# Side-chain swaps at the interface of a minibinder with Gsl4224

The target was the Gsl4224 protein from Gloeobacter.

Target sequence: MTVTLQKVETEIIEILMEMTADWDLDVEQIQPQTSLVEELEFASIDYVHLVVEIEEHFQRKLDFSELILRDGKYVSDISVQELVNFVTRKLNQD

Starting minibinder sequence: PSKRRWRAFRNAFFGFDKDFFVDFLKFYDGKDGEVDESSFRDLADKFLDRFEEVAKKAGDKDVKKVVERLLKQLEELFERILKLVELWRKQ

All structures and binding effects described here, however plausible, were computed rather than measured.

## Helices 1 and 4 and the target's acidic residues

The first trial changed the binder's arginine 10 to tryptophan, phenylalanine 14 to methionine, leucine 74 to lysine and arginine 80 to valine. Arg10 had formed a salt bridge with target Asp46, Leu74 had rested on target Ile45, and Arg80 had covered target Val52 while pairing with Glu53 and Glu56. Phe14 had no stable partner.

Against the starting design, the variant was predicted to bind far more weakly. It could not be placed reliably on the target, perhaps because it gave up salt bridges and brought a charge to a hydrophobic contact.

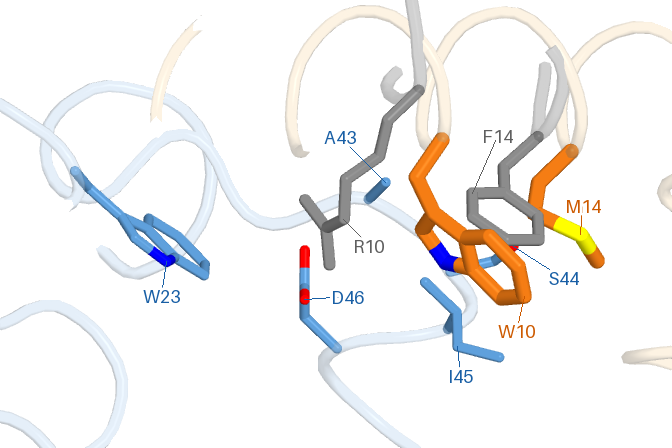
Arginine 10 to tryptophan and phenylalanine 14 to methionine, overlaid on the starting pose, with old side chains gray, new ones orange, and target Trp23, Ile45 and Asp46 blue. The close-ups each come from a single predicted structure, whose polar contacts are dashed; the text goes by what most predictions agree on, which may be fewer bonds.

The second trial changed binder leucine 84 to phenylalanine and leucine 87 to isoleucine. The former had lain against target Val52 and Glu56, and the latter had grazed Gln59. The modelled variant engaged the target less strongly than the starting design did. Binder Phe84 kept the same partners and Ile87 had none, differences too small to explain the decline clearly.

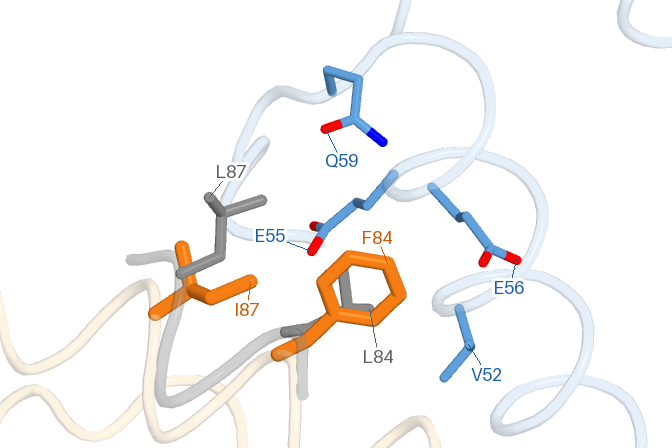
Leucine 84 to phenylalanine and leucine 87 to isoleucine, with target Val52, Glu56 and Gln59.

## Helix 2 and the surface around target Val51

The third trial changed binder phenylalanine 21 to leucine and tyrosine 28 to isoleucine. Phe21 had contacted target Ile45, Val48 and Tyr74, while Tyr28 had met target Val51 and hydrogen-bonded to Glu55 and Lys61. The variant showed improved predicted binding and became the current lead, carrying both swaps forward.

Binder Leu21 now lay against target Ser44 and Tyr74, Ile28 kept only target Val51, and the binder's unchanged Leu25 gained target Val51 and Ile68. Smaller aliphatic side chains may have let helix 2 settle better on this hydrophobic surface.

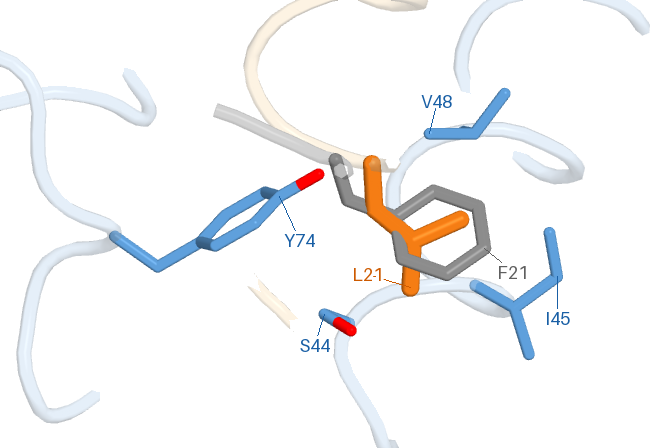
Phenylalanine 21 to leucine, with target Ser44, Ile45, Val48 and Tyr74.

The fourth trial changed binder aspartate 29 to lysine and leucine 84 to alanine. Asp29 had hydrogen-bonded to target Lys61, Phe64 and Ser65, close to the like charges of Glu55 and Asp63. Leu84 had touched target Val52, Glu55 and Glu56. Against the current lead, computed binding was far weaker. No dependable bound arrangement emerged, suggesting that relief of repulsion could not make up for lost hydrogen bonds or packing.

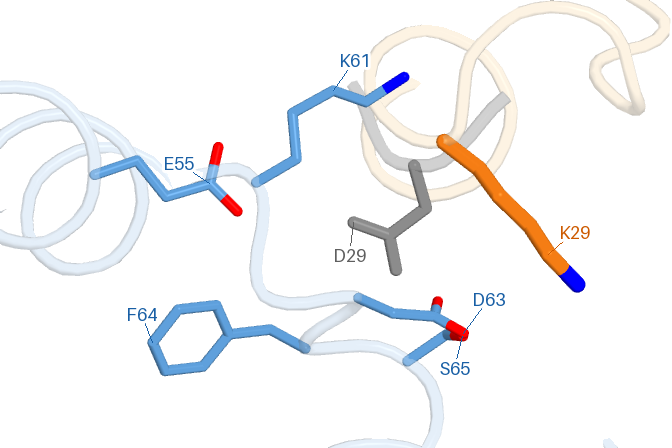
Aspartate 29 to lysine, with target Glu55, Asp63 and Ser65.

The fifth trial changed binder aspartate 29 to glutamate, within that same network, and lysine 31 to glutamate, where the lysine had paired with target Glu66. The variant was predicted to engage the target about as strongly as the current lead, which was retained. Binder Glu29 lost target Ser65 but bonded to the backbone of Asp63 and Phe64. Binder Glu31 had no partner, while Gly30 gained a backbone hydrogen bond to target Lys61, so gains and losses may have cancelled.

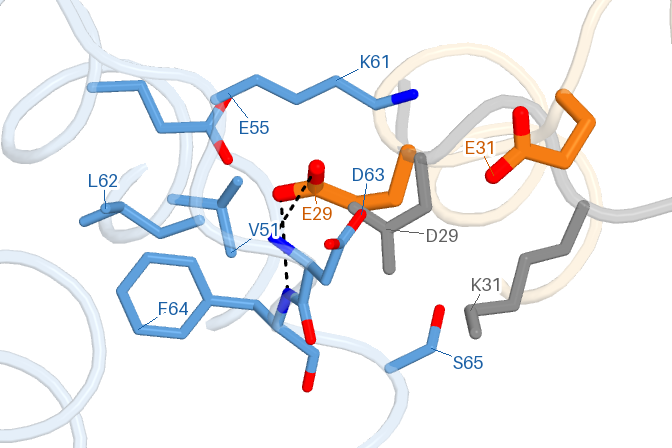
Aspartate 29 to glutamate and lysine 31 to glutamate, with target Lys61, Asp63 and Phe64.

The sixth trial changed binder leucine 25 to isoleucine and arginine 80 to tyrosine. Leu25 had sat among target Val51, Ser65 and Ile68, and Arg80 had paired with target Glu53 and Glu56. The variant showed greatly reduced predicted binding. Binder Ile25 traded target Ile68 for Val48 and Phe64, and binder Leu77 left target Val52. The neutral tyrosine still packed but could not form salt bridges, a plausible part of the cost.

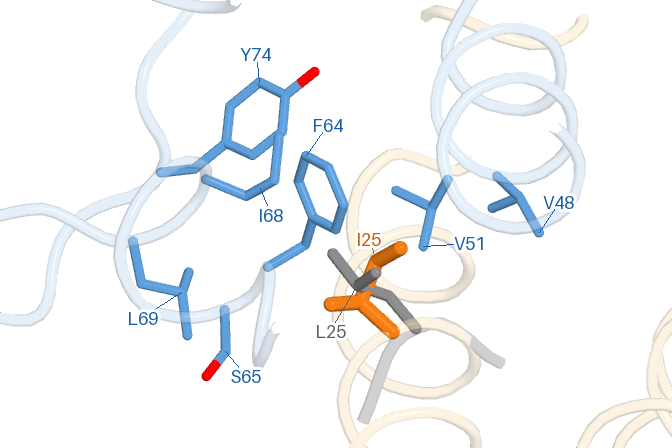
Leucine 25 to isoleucine, with target Val48, Val51, Phe64 and Ile68.

The seventh trial changed binder arginine 4 to lysine, arginine 10 to serine, leucine 25 to phenylalanine and leucine 84 to phenylalanine. In that order, their partners had included target Asp24, Asp46, Val51 and Val52. Relative to the current lead, the variant was expected to bind far more weakly. Its placement was uncertain, so crowding by the rings and loss of the salt bridge to target Asp46 remained conjectures.

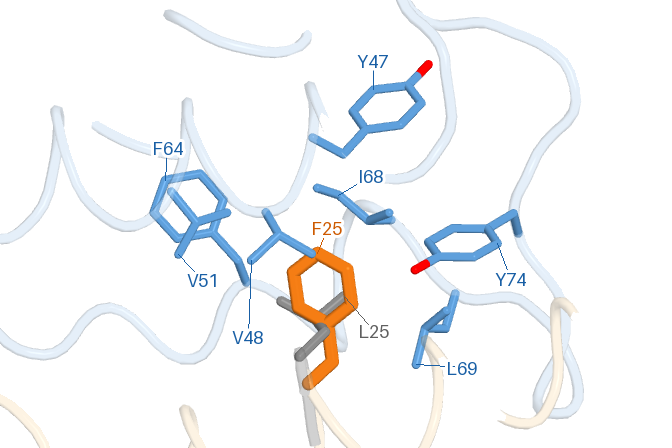
Leucine 25 to phenylalanine, with target Val51, Phe64 and Ile68.

The eighth trial changed binder arginine 7 to lysine, leucine 21 to phenylalanine, leucine 74 to alanine and leucine 77 to alanine. Arg7 had held target Trp23 and Glu41, and Leu21 target Ser44 and Tyr74. The other leucines had shared target Ile45, with Leu77 also reaching target His49 and Val52.

The modelled variant engaged the target far less strongly than the current lead did. Binder Phe21 regained target Ile45 and Val48, but Lys7 kept only target Glu41, and the alanines largely withdrew from target Ile45 and Val52. They were probably too short to cover that hydrophobic patch.

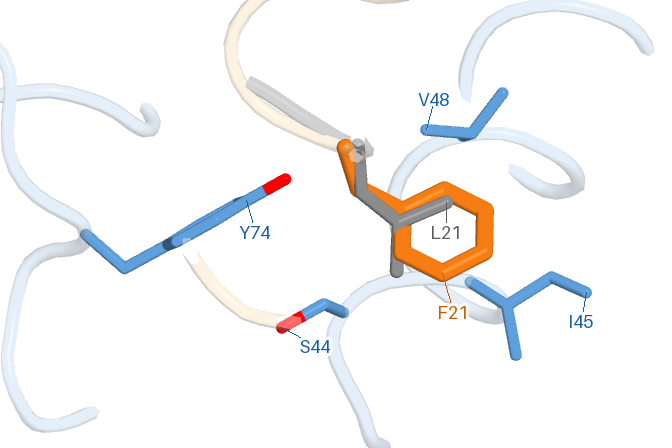
Leucine 21 to phenylalanine, with target Ile45, Val48 and Tyr74.

The ninth trial changed binder valine 22 to isoleucine, leucine 25 to glutamate, lysine 26 to alanine and isoleucine 28 to phenylalanine. Val22 and, faintly, Lys26 had touched target Leu69, while the other two had shared target Val51. The variant showed reduced computed binding. Binder Ile22 and Ala26 made no lasting contact, and Phe28 added target Glu55. Binder Glu25 lost target Val51, and its charge probably suited those nonpolar surroundings poorly.

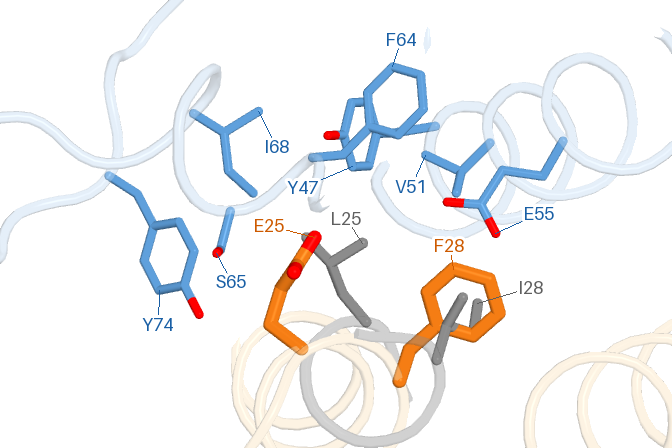
Leucine 25 to glutamate and isoleucine 28 to phenylalanine, with target Val51, Glu55 and Ile68.

The tenth trial changed binder leucine 21 to isoleucine and aspartate 29 to proline. The leucine had met target Ser44 and Tyr74, and the aspartate had bonded to target Lys61, Phe64 and Ser65. Compared with the current lead, predicted binding was weaker. Binder Ile21 exchanged target Tyr74 for Ile45, and Pro29 only brushed the target. Proline lacks a polar side chain and may also have distorted the helix end.

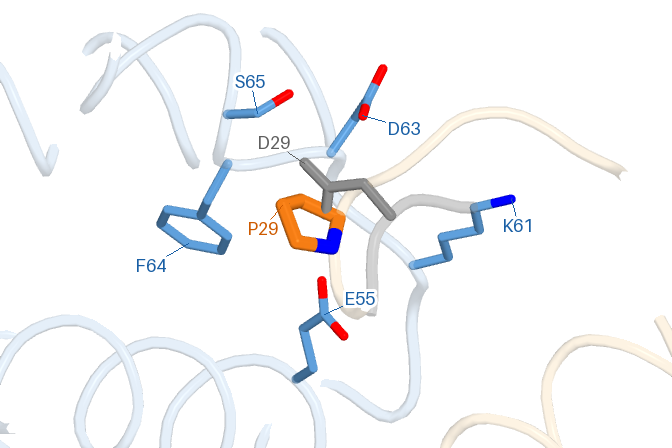
Aspartate 29 to proline, with target Lys61, Phe64 and Ser65.

The eleventh trial changed binder leucine 25 to methionine and leucine 77 to tyrosine. The first had contacted target Val51, Ser65 and Ile68, and the second target Ile45, His49 and Val52. The variant was predicted to engage the target far less strongly than the current lead did. Binder Met25 shifted from target Ile68 toward Tyr47 and Val48. Binder Tyr77 hydrogen-bonded to target His49 but lost Ile45 and Val52, possibly a poor exchange for hydrophobic burial.

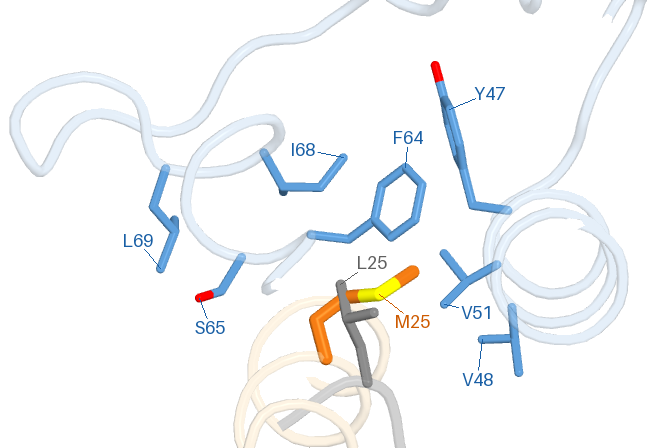
Leucine 25 to methionine, with target Tyr47, Val48, Val51 and Ile68.

## Helix 1 and the binder's loops

The twelfth trial changed binder arginine 10 to leucine, aspartate 29 to glutamate, lysine 31 to arginine and isoleucine 81 to phenylalanine. Their respective target partners had included Asp46, Ser65, Glu66 and Val52. The variant showed greatly reduced modelled binding.

Binder Glu29 and Arg31 bonded to target Ser65, and Phe81 stayed on target Val52. However, binder Leu10 had no partner, and Arg4 lost target Asp24. Although binder Arg7 took over target Asp46, disturbed pairing along helix 1 may have contributed.

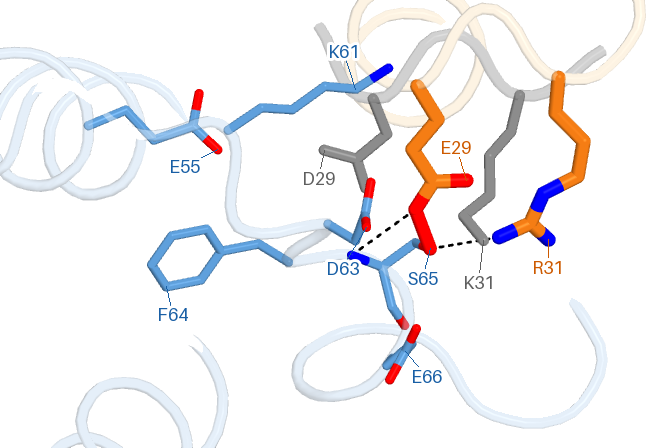
Aspartate 29 to glutamate and lysine 31 to arginine, with target Asp63, Ser65 and Glu66.

The thirteenth trial changed binder asparagine 11 to arginine, glycine 15 to aspartate, valine 22 to isoleucine and glycine 59 to lysine. Asn11 had grazed target Glu41 and Ala43, Val22 had rested on target Leu69, and neither glycine had a regular partner. Against the current lead, the variant was predicted to bind more tightly, and all four swaps were kept.

Binder Arg11 formed a salt bridge with target Glu41, Asp15 skimmed target Ala43 and Ser44, Ile22 kept target Leu69, and Lys59 stayed unengaged. The new charge pair was a plausible source of the gain, though it was never tested alone.

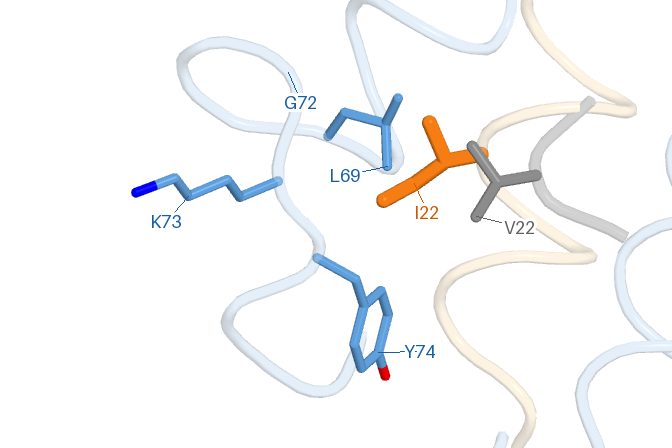
Valine 22 to isoleucine, with target Leu69 and Tyr74.

## The target helix around Val48 and Val52, and its borders

The fourteenth trial changed binder isoleucine 22 to methionine and arginine 80 to tyrosine. Ile22 had touched target Leu69, and Arg80 target Val52, Glu53 and Glu56. The modelled variant engaged the target far less strongly than the current lead did. Binder Met22 moved to target Ile68. Binder Tyr80 hydrogen-bonded to target Glu56, but, as in the sixth trial, the salt bridges vanished and binder Leu77 left target Val52. The recurrence cast suspicion on the tyrosine.

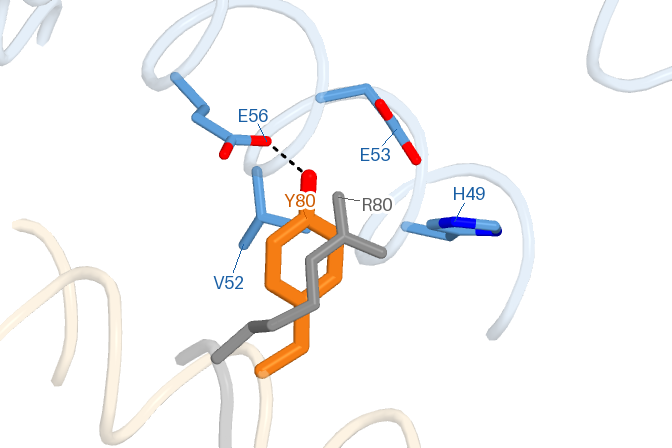
Arginine 80 to tyrosine, with target Val52, Glu53 and Glu56.

The fifteenth trial changed binder tryptophan 6 to isoleucine, arginine 10 to asparagine, phenylalanine 24 to leucine and tryptophan 88 to phenylalanine. Trp6 had brushed target Asp22 and Trp23, Arg10 had held target Trp23 and Asp46, and Phe24 had covered target Val48. Trp88 had lain along target Gln59 to Lys61 and hydrogen-bonded to Glu55.

The variant showed reduced predicted binding. Binder Leu24 kept target Val48, but Ile6 and Asn10 made little or no contact, and Phe88 lost target Gln59 and the bond to Glu55. The missing polar links to acidic residues were a likely cause.

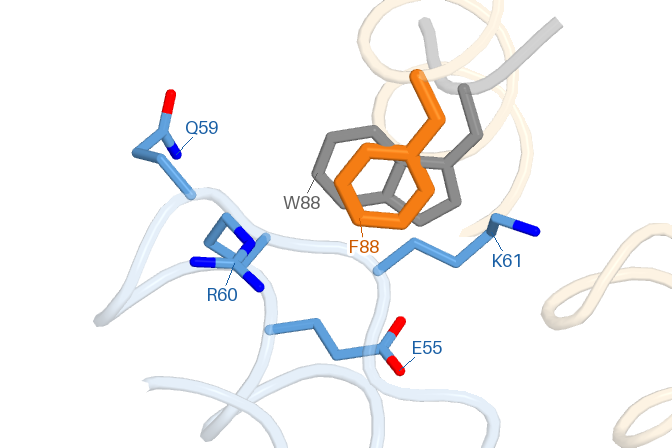
Tryptophan 88 to phenylalanine, with target Glu55, Gln59, Arg60 and Lys61.

The sixteenth trial changed binder phenylalanine 16 to tyrosine and aspartate 29 to alanine. Phe16 had nestled among target Val37, Ala43, Tyr47 and Tyr74, and Asp29 had bonded to target Lys61, Phe64 and Ser65. Against the current lead, computed binding was weaker. Binder Tyr16 no longer held its site, perhaps because the hydroxyl was hard to bury, and Ala29 lost the bonds to target Phe64 and Ser65. Either loss could have been responsible.

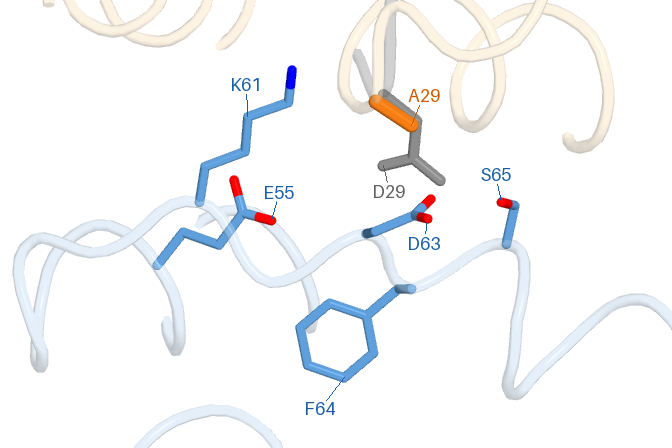
Aspartate 29 to alanine, with target Lys61, Asp63, Phe64 and Ser65.

The seventeenth trial changed binder phenylalanine 24 to methionine and aspartate 49 to lysine. The phenylalanine had leaned on target Val48, while the aspartate had no consistent partner. The variant was predicted to engage the target more strongly than the current lead did, and both swaps were kept. Binder Met24 still met target Val48, Lys49 remained unengaged, and Leu25 lost a contact with target Leu69. These contacts did not explain the gain, although added positive charge may have suited the acidic target.

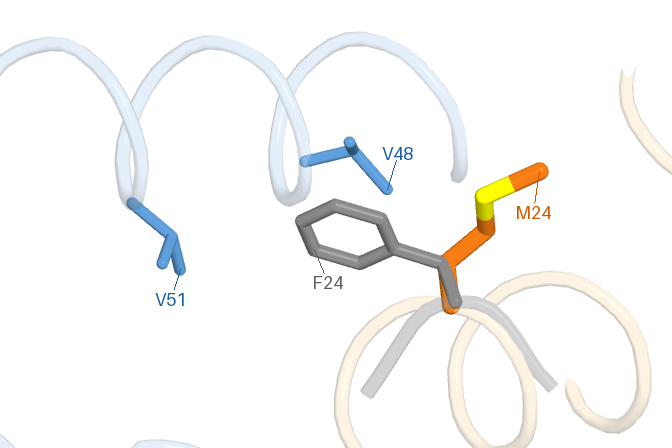
Phenylalanine 24 to methionine, with target Val48 and Val51.

## The interface as a whole

The best design combined the swaps of the third, thirteenth and seventeenth trials. Its interface was modelled with confidence, and its predicted binding was far better than that of the starting design.

Final sequence: PSKRRWRAFRRAFFDFDKDFLIDMLKFIDGKDGEVDESSFRDLADKFLKRFEEVAKKAKDKDVKKVVERLLKQLEELFERILKLVELWRKQ

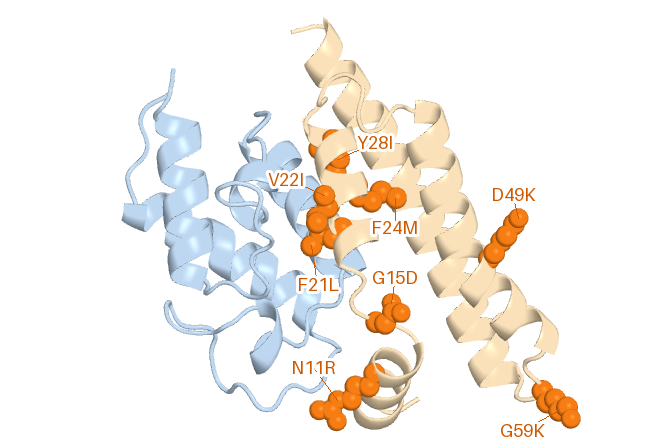
The final complex, with the target pale blue, the binder pale orange and side chains that differ from the start as orange spheres.

Because swaps always came in groups, preferences at single positions remained inferences. At the hydrophobic center, the predictions favored medium-sized nonpolar side chains. Binder Leu21, Ile22, Met24, Leu25 and Ile28 covered the surface around target Val48, Val51 and Ile68, while binder Leu74, Leu77, Ile81 and Leu84 covered target Ile45 and Val52. Binder Phe16 supplied a nonpolar ring beside target Tyr47 and Tyr74.

Around that center, the predictions favored arginines at binder positions 7, 10, 11 and 80, facing target Asp26, Glu41, Asp46, Glu53 and Glu56. They also favored a carboxylate at binder position 29 to accept hydrogen bonds from the target backbone, and binder Trp88 to donate one to target Glu55. Designs were predicted to fare worse when they removed binder Arg10 or Arg80, put charge at positions 25 or 74, shrank the helix 4 leucines to alanine, or introduced aromatic rings at positions 25, 77, 81 or 84.